Client: A lone tyrosine sits on a helix of my target, a DUF2493 domain-containing protein from Hyphomicrobiales, in a site rich in arginines. The binder is a nanobody, and each chain is numbered sequentially.

Target: MDIGHGNGVERVAVVGSRERLDRHAVEAAIAALPAGTIVVSGGCRGVDSWAADAARARGLPVTELLPDLGGVRSRGEASRRYHERNQQVVDAADRVIAFVAPSRKGGTEDTIRRAQRAGKPVQIA

Starting nanobody: QLQLVESGGGLVQAGGSMRLSCAASRNTDYSTVGWHRQAPGKQRELVAKILGRRTDYADSVKGRFTISRDNTKNTVYLQMNSLKVEDTAVYYCAAIDSYDFDIYWGQGTQVTVSS

Computed backbone of the complex, before any changes:
Amino acid sequence: MDIGHGNGVERVAVVGSRERLDRHAVEAAIAALPAGTIVVSGGCRGVDSWAADAARARGLPVTELLPDLGGVRSRGEASRRYHERNQQVVDAADRVIAFVAPSRKGGTEDTIRRAQRAGKPVQIA
Amino acid sequence: QLQLVESGGGLVQAGGSMRLSCAASRNTDYSTVGWHRQAPGKQRELVAKILGRRTDYADSVKGRFTISRDNTKNTVYLQMNSLKVEDTAVYYCAAIDSYDFDIYWGQGTQVTVSS
């Protein structure tokens, strides 16, 4: 099983709801990561960007995985492309930190479900 | 309900520049916003997109076109430099929401590049 531990380096995906406005919580989570941790992000504004920025400020490697929306013309195809990106985020990570909102809806929840199906730990924040 | 209104199109000579604007009726920070174009007899093609701080371009426009965003005005721009006759098309902006995946299109703005 490939859990992303090349040379002992851990990969942590940080995802979150667009409803989260508490940048400090994301920064604190990044500050608590072990040295050398690779941060995986979906590239969106908010939690994704805050995590990437904080990781870069610490000198941690960052992988940003954006959806491939070339040629998309329907809601169904857009949904598939966004969900494919969420799976890529999970595949690239050993564990997930998810900043959820009370609504428990949207892309963050899709990522949590995918991580759970893959047997990967999810920290709910 | 998101509304998108393009502006800035018109007639320009080859080698010239033009900036298109896509004004949104609300914040699009959590959407992928793209500029598409459709020349007569051709399929609509994506030429540039922006999600968060990340941008991407079709090969045919790299180095000549720049997509950018001003969140204070809910507006996305396409700066088009070194225009060629083959850039002649109707240009549409589109936003694809990451939550419900709805696709919102503007009505389009004509860009005509004359030699």
């Amino acid at each position: 099983m490939d859990i992303g531990h090349g040379n002992g380096v851990e990969r942590v995906a940080v995802v979150g709801s667009r409803e989260r406005l508490d940048r400090h919580a994301v920064e604190a989570a990044i500050a608590a990561l072990p040295a050398g941790t690779i941060v995986v992000s979906g590239g969106c504004r908010g939690v994704d960007s805050w995590a990437a920025d904080a990781a870069r400020a610490r000198g941690l490697p960052v992988t940003e995985l954006l959806p491939d929306l070339g040629g998309v013309r329907s809601r169904g195809e857009a949904s598939r492309r966004y969900h494919e990106r969420n799976q890529q985020v999970v595949d690239a990570a050993d564990r997930v930190i998810a900043f959820v909102a009370p609504s428990r809806k949207g892309g963050t929840e899709d990522t949590i479900r995918r991580a759970q199906r893959a047997g990967k730990p999810v920290q709910i924040a | 309900q998101l509304q998108l209104v393009e502006s800035g199109g018109g007639l320009v000579q080859a080698g010239g520049s033009m900036r298109l604007s896509c004004a949104a009726s609300r914040n699009t920070d959590y959407s992928t916003v793209g500029w598409h174009r459709q020349a007569p007899g051709k399929q609509r093609e994506l030429v540039a997109k922006i999600l968060g701080r990340r941008t991407d371009y079709a090969d045919s426009v790299k180095g000549r076109f720049t997509i950018s965003r001003d969140n204070t005005k809910n507006t996305v721009y396409l700066q088009m430099n070194s225009l060629k006759v083959e850039d002649t098309a109707v240009y549409y902006c589109a936003a694809i929401d990451s939550y419900d995946f709805d696709i919102y299109w503007g009505q389009g703005t004509q860009v005509t590049v004359s030699s």

Consultant: The structures and binding effects we discuss are a model's predictions, presumably sensible but not measured.

Client: What happens to the binder with p.Asp29Ser in CDR1 and p.Ile96Thr in CDR3?

Consultant: The pair is predicted to be deleterious, so the start remains the working design. There, Asp29 forms a salt bridge with target Arg45, and Ile96 rests against target Leu69 and Val72. Losing both charge and hydrophobic surface may hurt, but the variant cannot be placed reliably.

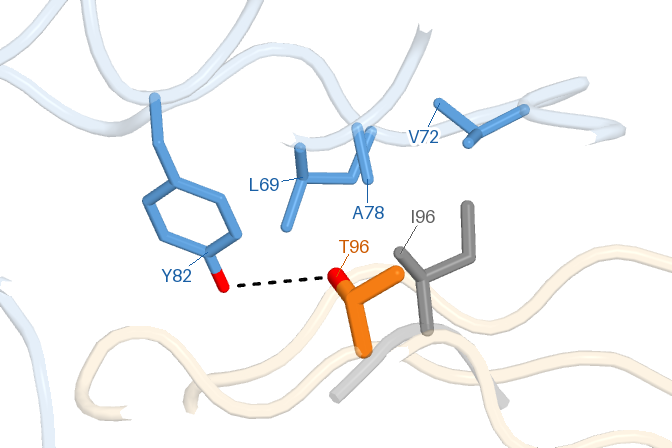
The p.Ile96Thr edit, old side chain gray and new orange, with target Leu69, Val72, Ala78 and Tyr82 in blue. Throughout, dashed lines are the polar contacts of just the one model drawn; only those that persist from model to model count as bonds in the text.

Client: And p.Thr32Tyr in CDR1 with p.Phe101His in CDR3?

Consultant: The modelled interface improves greatly, and both edits are kept. Tyr32 gives up threonine's hydrogen bond to target Tyr82 but covers target Gly70 as well as Leu69. His101 still lies against target Ala78, Ser79 and Tyr82, and its polar ring adds a hydrogen bond to Ser79. Either edit could drive the gain.

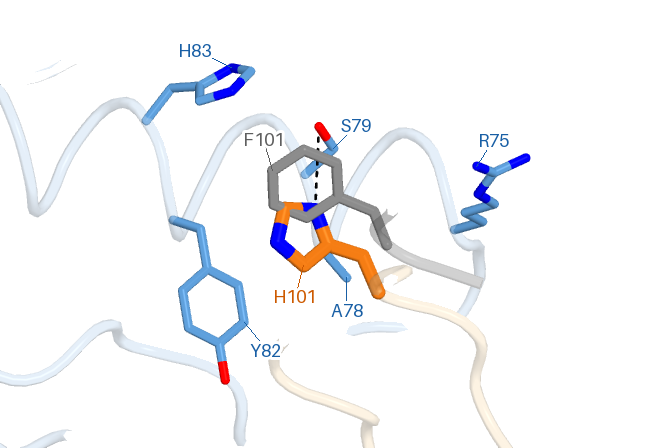
The p.Phe101His edit beside target Ala78, Ser79, Tyr82 and His83.

Client: What about p.Asp29Asn with p.Ile103Val in CDR3?

Consultant: The predicted effect is negative, so neither is adopted. Asn29 still touches target Arg45 but has no charge for the salt bridge. The shorter Val103 keeps target Arg73 and Ser74 while losing Val72.

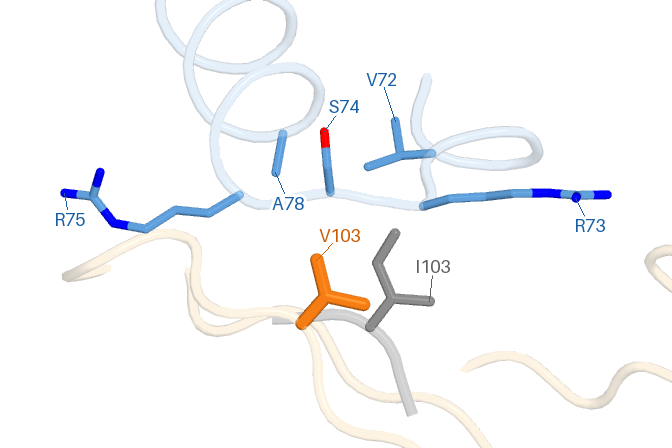
The p.Ile103Val edit beside target Val72, Arg73 and Ser74.

Client: How do p.Ile96Leu and p.Tyr99Arg fare in CDR3?

Consultant: They underperform badly in silico and are dropped. Ile96 normally contacts target Leu69 and Val72, and Tyr99 lies against target Arg18. An arginine could repel Arg18, and leucine branches differently, but without a dependable pose these remain guesses.

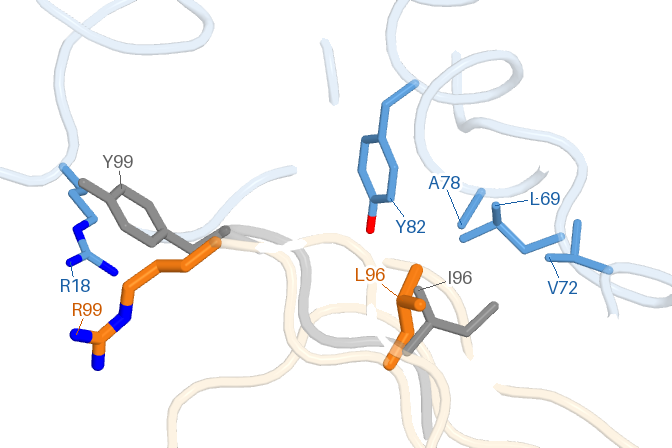
The p.Ile96Leu and p.Tyr99Arg edits laid onto the earlier pose, with target Arg18, Leu69 and Val72.

Client: What of p.Ser31Asp in CDR1 with p.Ile103Val?

Consultant: This step is predicted to be beneficial, and both edits join the working design. Ser31 has no stable partner, whereas Asp31 pairs with target Arg45. Val103 again loses target Val72. Since valine appears in both a losing and a winning pair, the new charge is the likelier source of the gain.

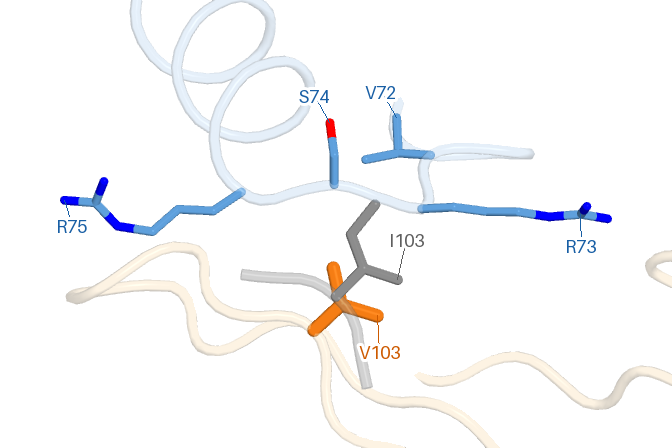
The p.Ile103Val edit with target Val72, Arg73, Ser74 and Arg75.

Client: And p.Tyr32Thr with p.His101Phe?

Consultant: The predicted effect is strongly negative, and the reversions are discarded. No trustworthy pose emerges, but phenylalanine cannot make histidine's hydrogen bond to target Ser79, and threonine offers less surface to target Leu69 and Gly70.

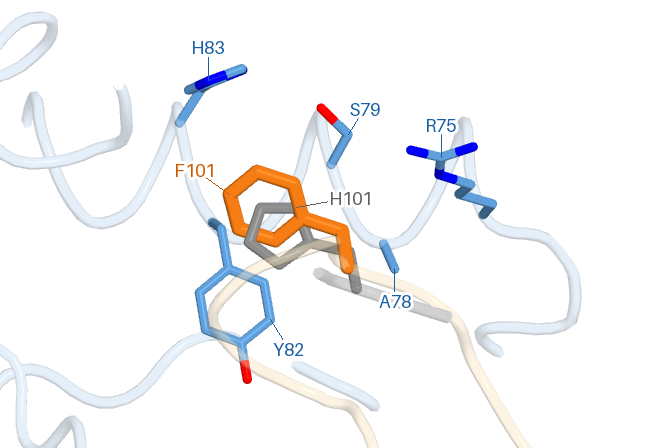
The p.His101Phe edit near target Ala78, Ser79 and Tyr82.

Client: Suppose p.Tyr32Thr comes with p.His101Tyr?

Consultant: The modelled interface deteriorates sharply, so neither stays. Thr32 retains target Leu69 but loses Gly70. Tyr101 covers the same helix residues as histidine without bonding to target Ser79, which suggests that the placement of the polar atom matters.

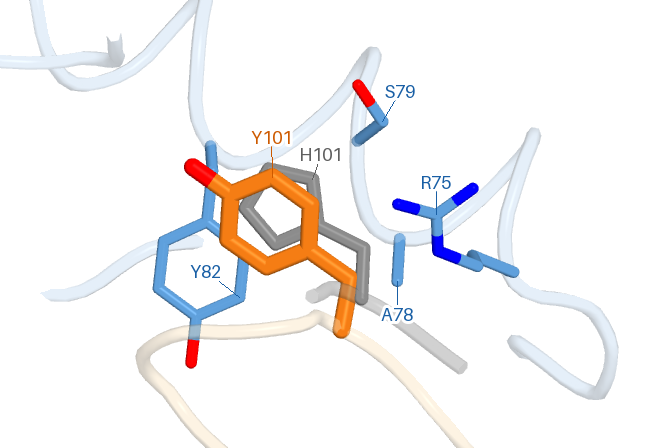
The p.His101Tyr edit near target Ala78, Ser79 and Tyr82.

Client: What do p.Asp97Arg and p.Tyr99Glu do in CDR3?

Consultant: They underperform in silico and are set aside. Asp97's salt bridge to target Arg45 disappears, as do Tyr99's contacts with target Arg18 and Arg45. The binder shifts, and neither new side chain finds a lasting partner, although glutamate's charge would seem to suit these arginines.

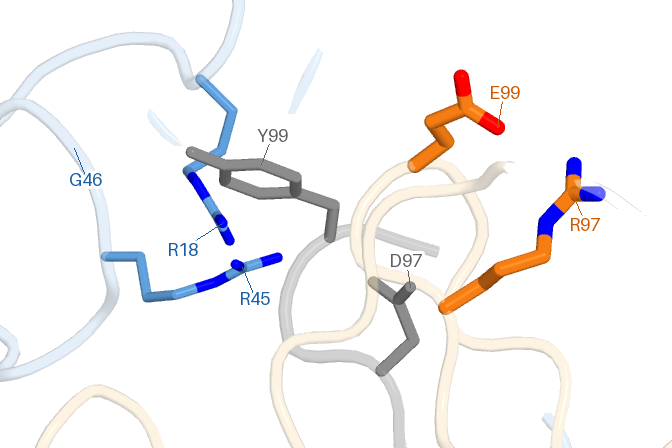
The p.Tyr99Glu and p.Asp97Arg edits with target Arg18, Arg45 and Gly46.

Client: And p.Ser98Tyr with p.Tyr99Asp, in the same loop?

Consultant: The predicted effect is strongly positive, and both carry forward. Tyr98 loses serine's hydrogen bond to target Arg45 but keeps target Cys44 and Tyr82 and reaches Arg18. Asp99 trades ring packing for a salt bridge with that same Arg18, so ring and acid plausibly complement each other. Meanwhile, binder Asp29 gains a salt bridge to target Arg45, and binder Asp31 loses its own.

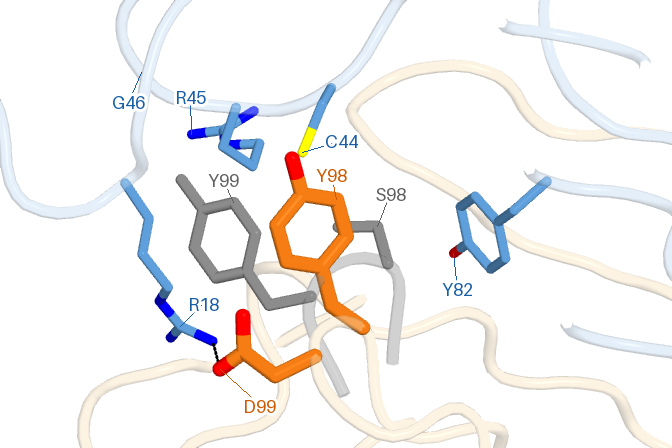
The p.Ser98Tyr and p.Tyr99Asp edits with target Arg18, Cys44, Arg45 and Tyr82.

Client: How about p.Asp29Gln with p.Gly52Gln in CDR2?

Consultant: They are predicted to be highly deleterious and are not kept. Gln29 loses the salt bridge to target Arg45. Where glycine only grazes the target, Gln52 bonds to the backbone of target Gly43 and touches Leu66, but binder Arg53 loses its salt bridge to target Asp53. The new contacts apparently fail to repay the lost charge pairs.

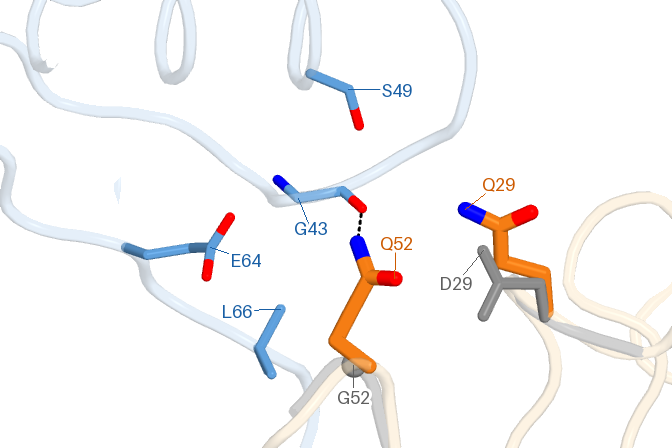
The p.Gly52Gln and p.Asp29Gln edits, with the old binder laid onto the new pose, near target Gly43, Ser49, Glu64 and Leu66.

Client: What about p.Gly52Asn with p.Tyr98Phe?

Consultant: This variant heavily underperforms the working design in silico and is dropped. Phe98 keeps tyrosine's partners, and Asn52 adds hydrogen bonds to target Arg18 and Gly43. However, binder Tyr30 comes away from target Arg18 and Arg45, so a side chain at binder position 52 may disturb the surrounding fit.

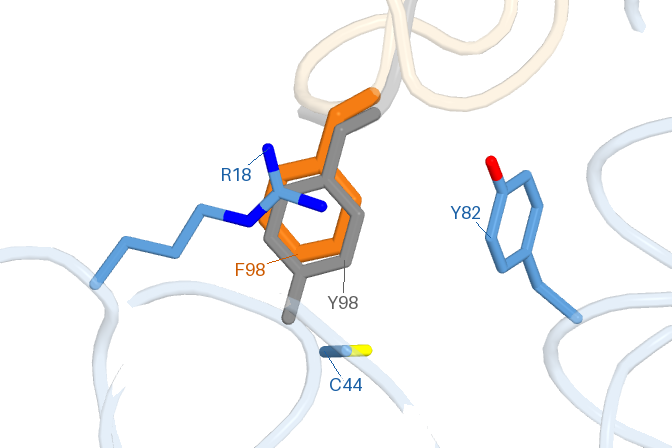
The p.Tyr98Phe edit among target Arg18, Cys44 and Tyr82.

Client: And p.Tyr32Thr with p.Arg53Asp in CDR2?

Consultant: The modelled interface deteriorates greatly, so both are rejected. Binder Arg53 pairs with target Asp53 despite lying near target Arg45 and Arg56. Its acidic replacement pairs with Arg45 instead, the pose moves, and Thr32 only brushes target Leu69 and Tyr82. Relieving the apparent repulsion is not enough here.

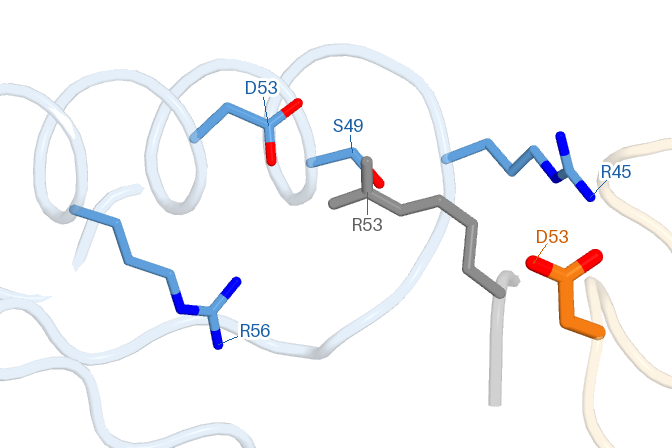
The binder's p.Arg53Asp edit near target Arg45, Ser49, Asp53 and Arg56.

Client: What follows from p.Tyr30Trp in CDR1 with p.His101Leu?

Consultant: A large negative effect is predicted, and neither is retained. Tyr30 lies against target Arg18, Arg45 and Gly46, while the bulkier tryptophan hardly meets the arginines. Leu101 still contacts the target helix but cannot hydrogen-bond to its Ser79.

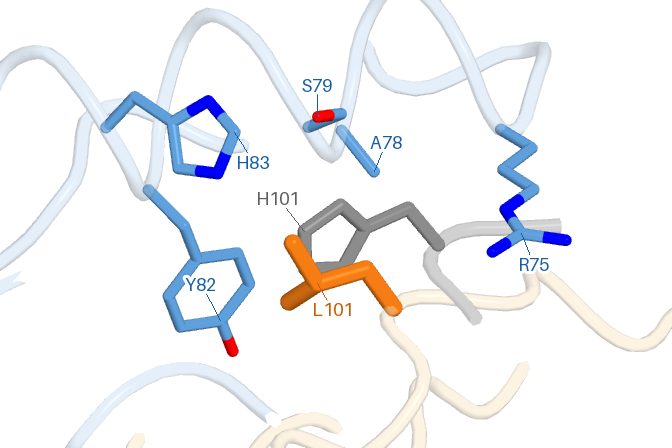
The p.His101Leu edit beside target Ser79, Tyr82 and His83.

Client: How do p.Tyr32Thr and p.His101Phe behave in the present working design?

Consultant: Again they are predicted to be strongly deleterious and are discarded. The pose is too uncertain to read, but the newer CDR3 residues apparently cannot make up for removing Tyr32 and His101 together.

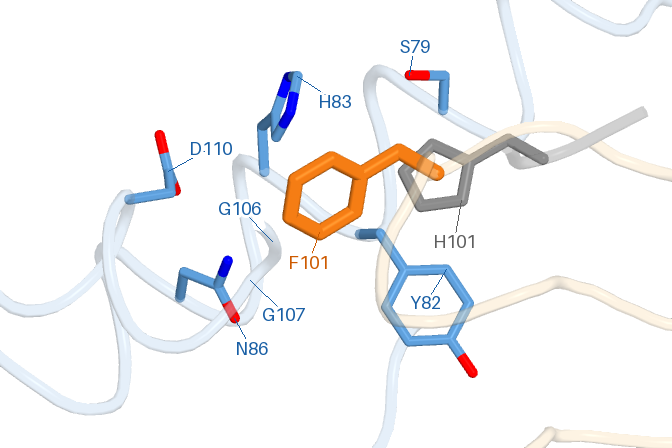
The p.His101Phe edit with target Ser79, Tyr82, His83 and Asn86.

Client: And p.Tyr30Phe with p.Leu51Phe in CDR2?

Consultant: The modelled interface deteriorates, and the working design stands. Phe51 extends beyond leucine's partners, target Leu66 and Pro67, to Gly43, Cys44, Leu69 and Tyr82. Yet Phe30 exchanges tyrosine's packing for a backbone hydrogen bond to target Arg45, and binder Asp99 loses its salt bridge to target Arg18. Wider contact in one spot need not help overall.

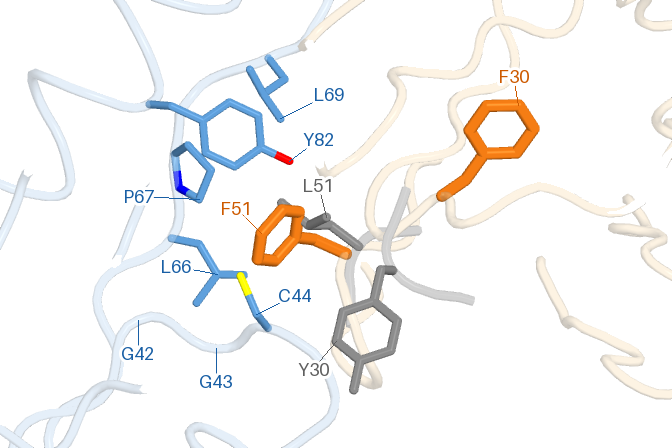
The p.Leu51Phe and p.Tyr30Phe edits with target Gly43, Cys44, Leu66, Pro67 and Tyr82.

Client: What about p.Leu51Tyr with p.His101Ser?

Consultant: In silico the pair underperforms by a wide margin, so it is left out. Tyr51 adds contacts with target Gly43 and Cys44 and a hydrogen bond to target Arg85. The small Ser101 loses both target Tyr82 and the bond to Ser79, which may outweigh those additions.

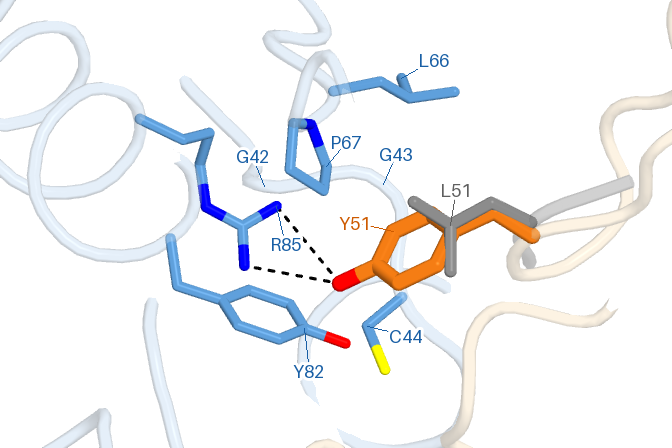
The p.Leu51Tyr edit near target Cys44, Leu66, Pro67 and Arg85.

Client: How does p.Arg53Val fare with p.Asp102Leu in CDR3?

Consultant: The predicted effect is severely negative, and neither carries forward. Val53 forfeits the salt bridge to target Asp53 and scarcely reaches the surface. Leu102 touches target Arg75 but cannot pair with its charge as aspartate does. Hydrophobic groups seem poor substitutes at these charged spots.

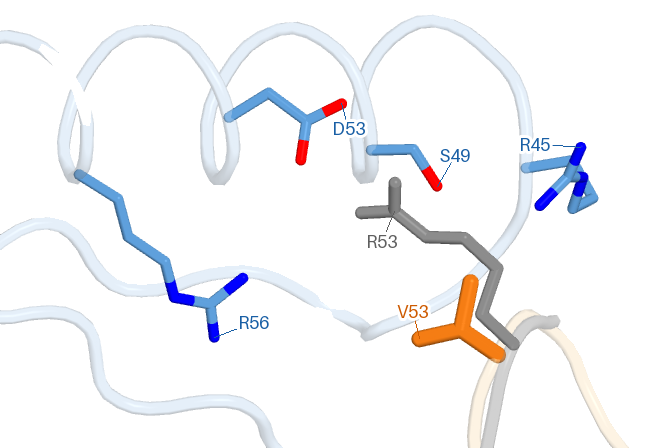
The binder's p.Arg53Val edit beside target Arg45, Asp53 and Arg56.

Client: And p.Tyr30Phe with p.His101Phe?

Consultant: This step is predicted to be highly deleterious and is not adopted. Phe30 only skims target Arg18 and Arg45. Phe101 picks up target His83 but loses Ala78 and the bond to Ser79. Both positions remain aromatic, which suggests that a ring alone is insufficient at one or both.

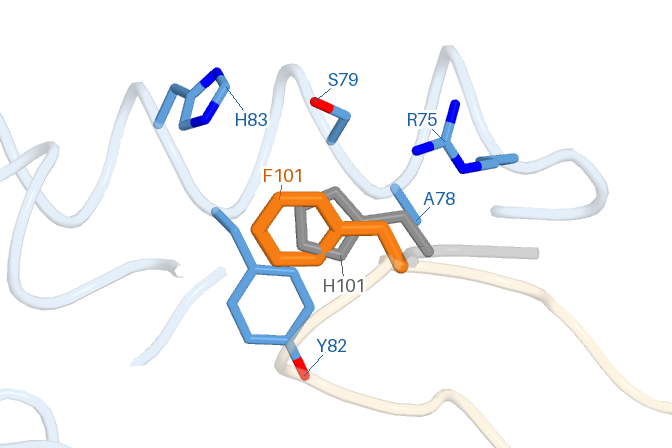
The p.His101Phe edit against target Ala78, Ser79, Tyr82 and His83.

Client: Which design comes out best overall?

Consultant: The one carrying p.Ser31Asp, p.Thr32Tyr, p.Ser98Tyr, p.Tyr99Asp, p.Phe101His and p.Ile103Val. It far outperforms the start in silico, and its interface is predicted with confidence.

Its sequence: QLQLVESGGGLVQAGGSMRLSCAASRNTDYDYVGWHRQAPGKQRELVAKILGRRTDYADSVKGRFTISRDNTKNTVYLQMNSLKVEDTAVYYCAAIDYDDHDVYWGQGTQVTVSS

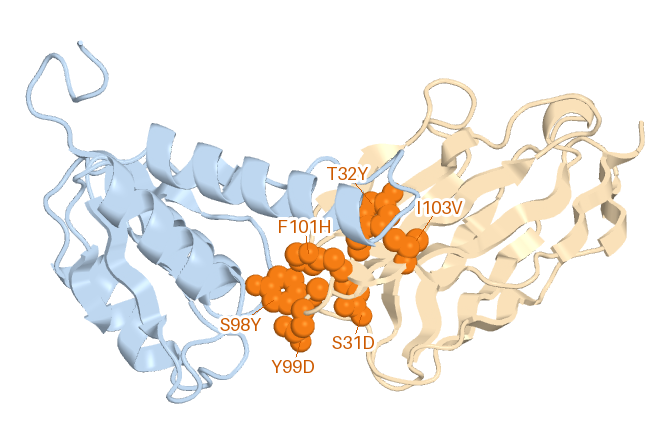
The whole final complex, target pale blue and binder pale orange, with side chains that differ from the start as orange spheres.

Client: So what does this target want from a binder?

Consultant: The edits come in pairs, so individual preferences are inferences. The predictions favor acids facing the target's arginines: binder Asp29 at Arg45, Asp99 at Arg18 and Asp102 at Arg75. They also favor tyrosines, with binder Tyr30 against target Arg18 and Arg45, Tyr98 against target Arg18, Cys44 and Tyr82, and Tyr32 over target Leu69 and Gly70. At binder position 101 they favor histidine, which both touches target Tyr82 and hydrogen-bonds to Ser79.

Around these, they favor keeping the binder's aliphatic Leu51 and Ile96 on the target loop from Leu66 to Val72, and binder Arg53 paired with target Asp53. They disfavor designs that neutralize binder Asp29, enlarge Gly52, shrink Tyr32 or replace Tyr30 or His101, as well as those that gain packing at the cost of an existing salt bridge.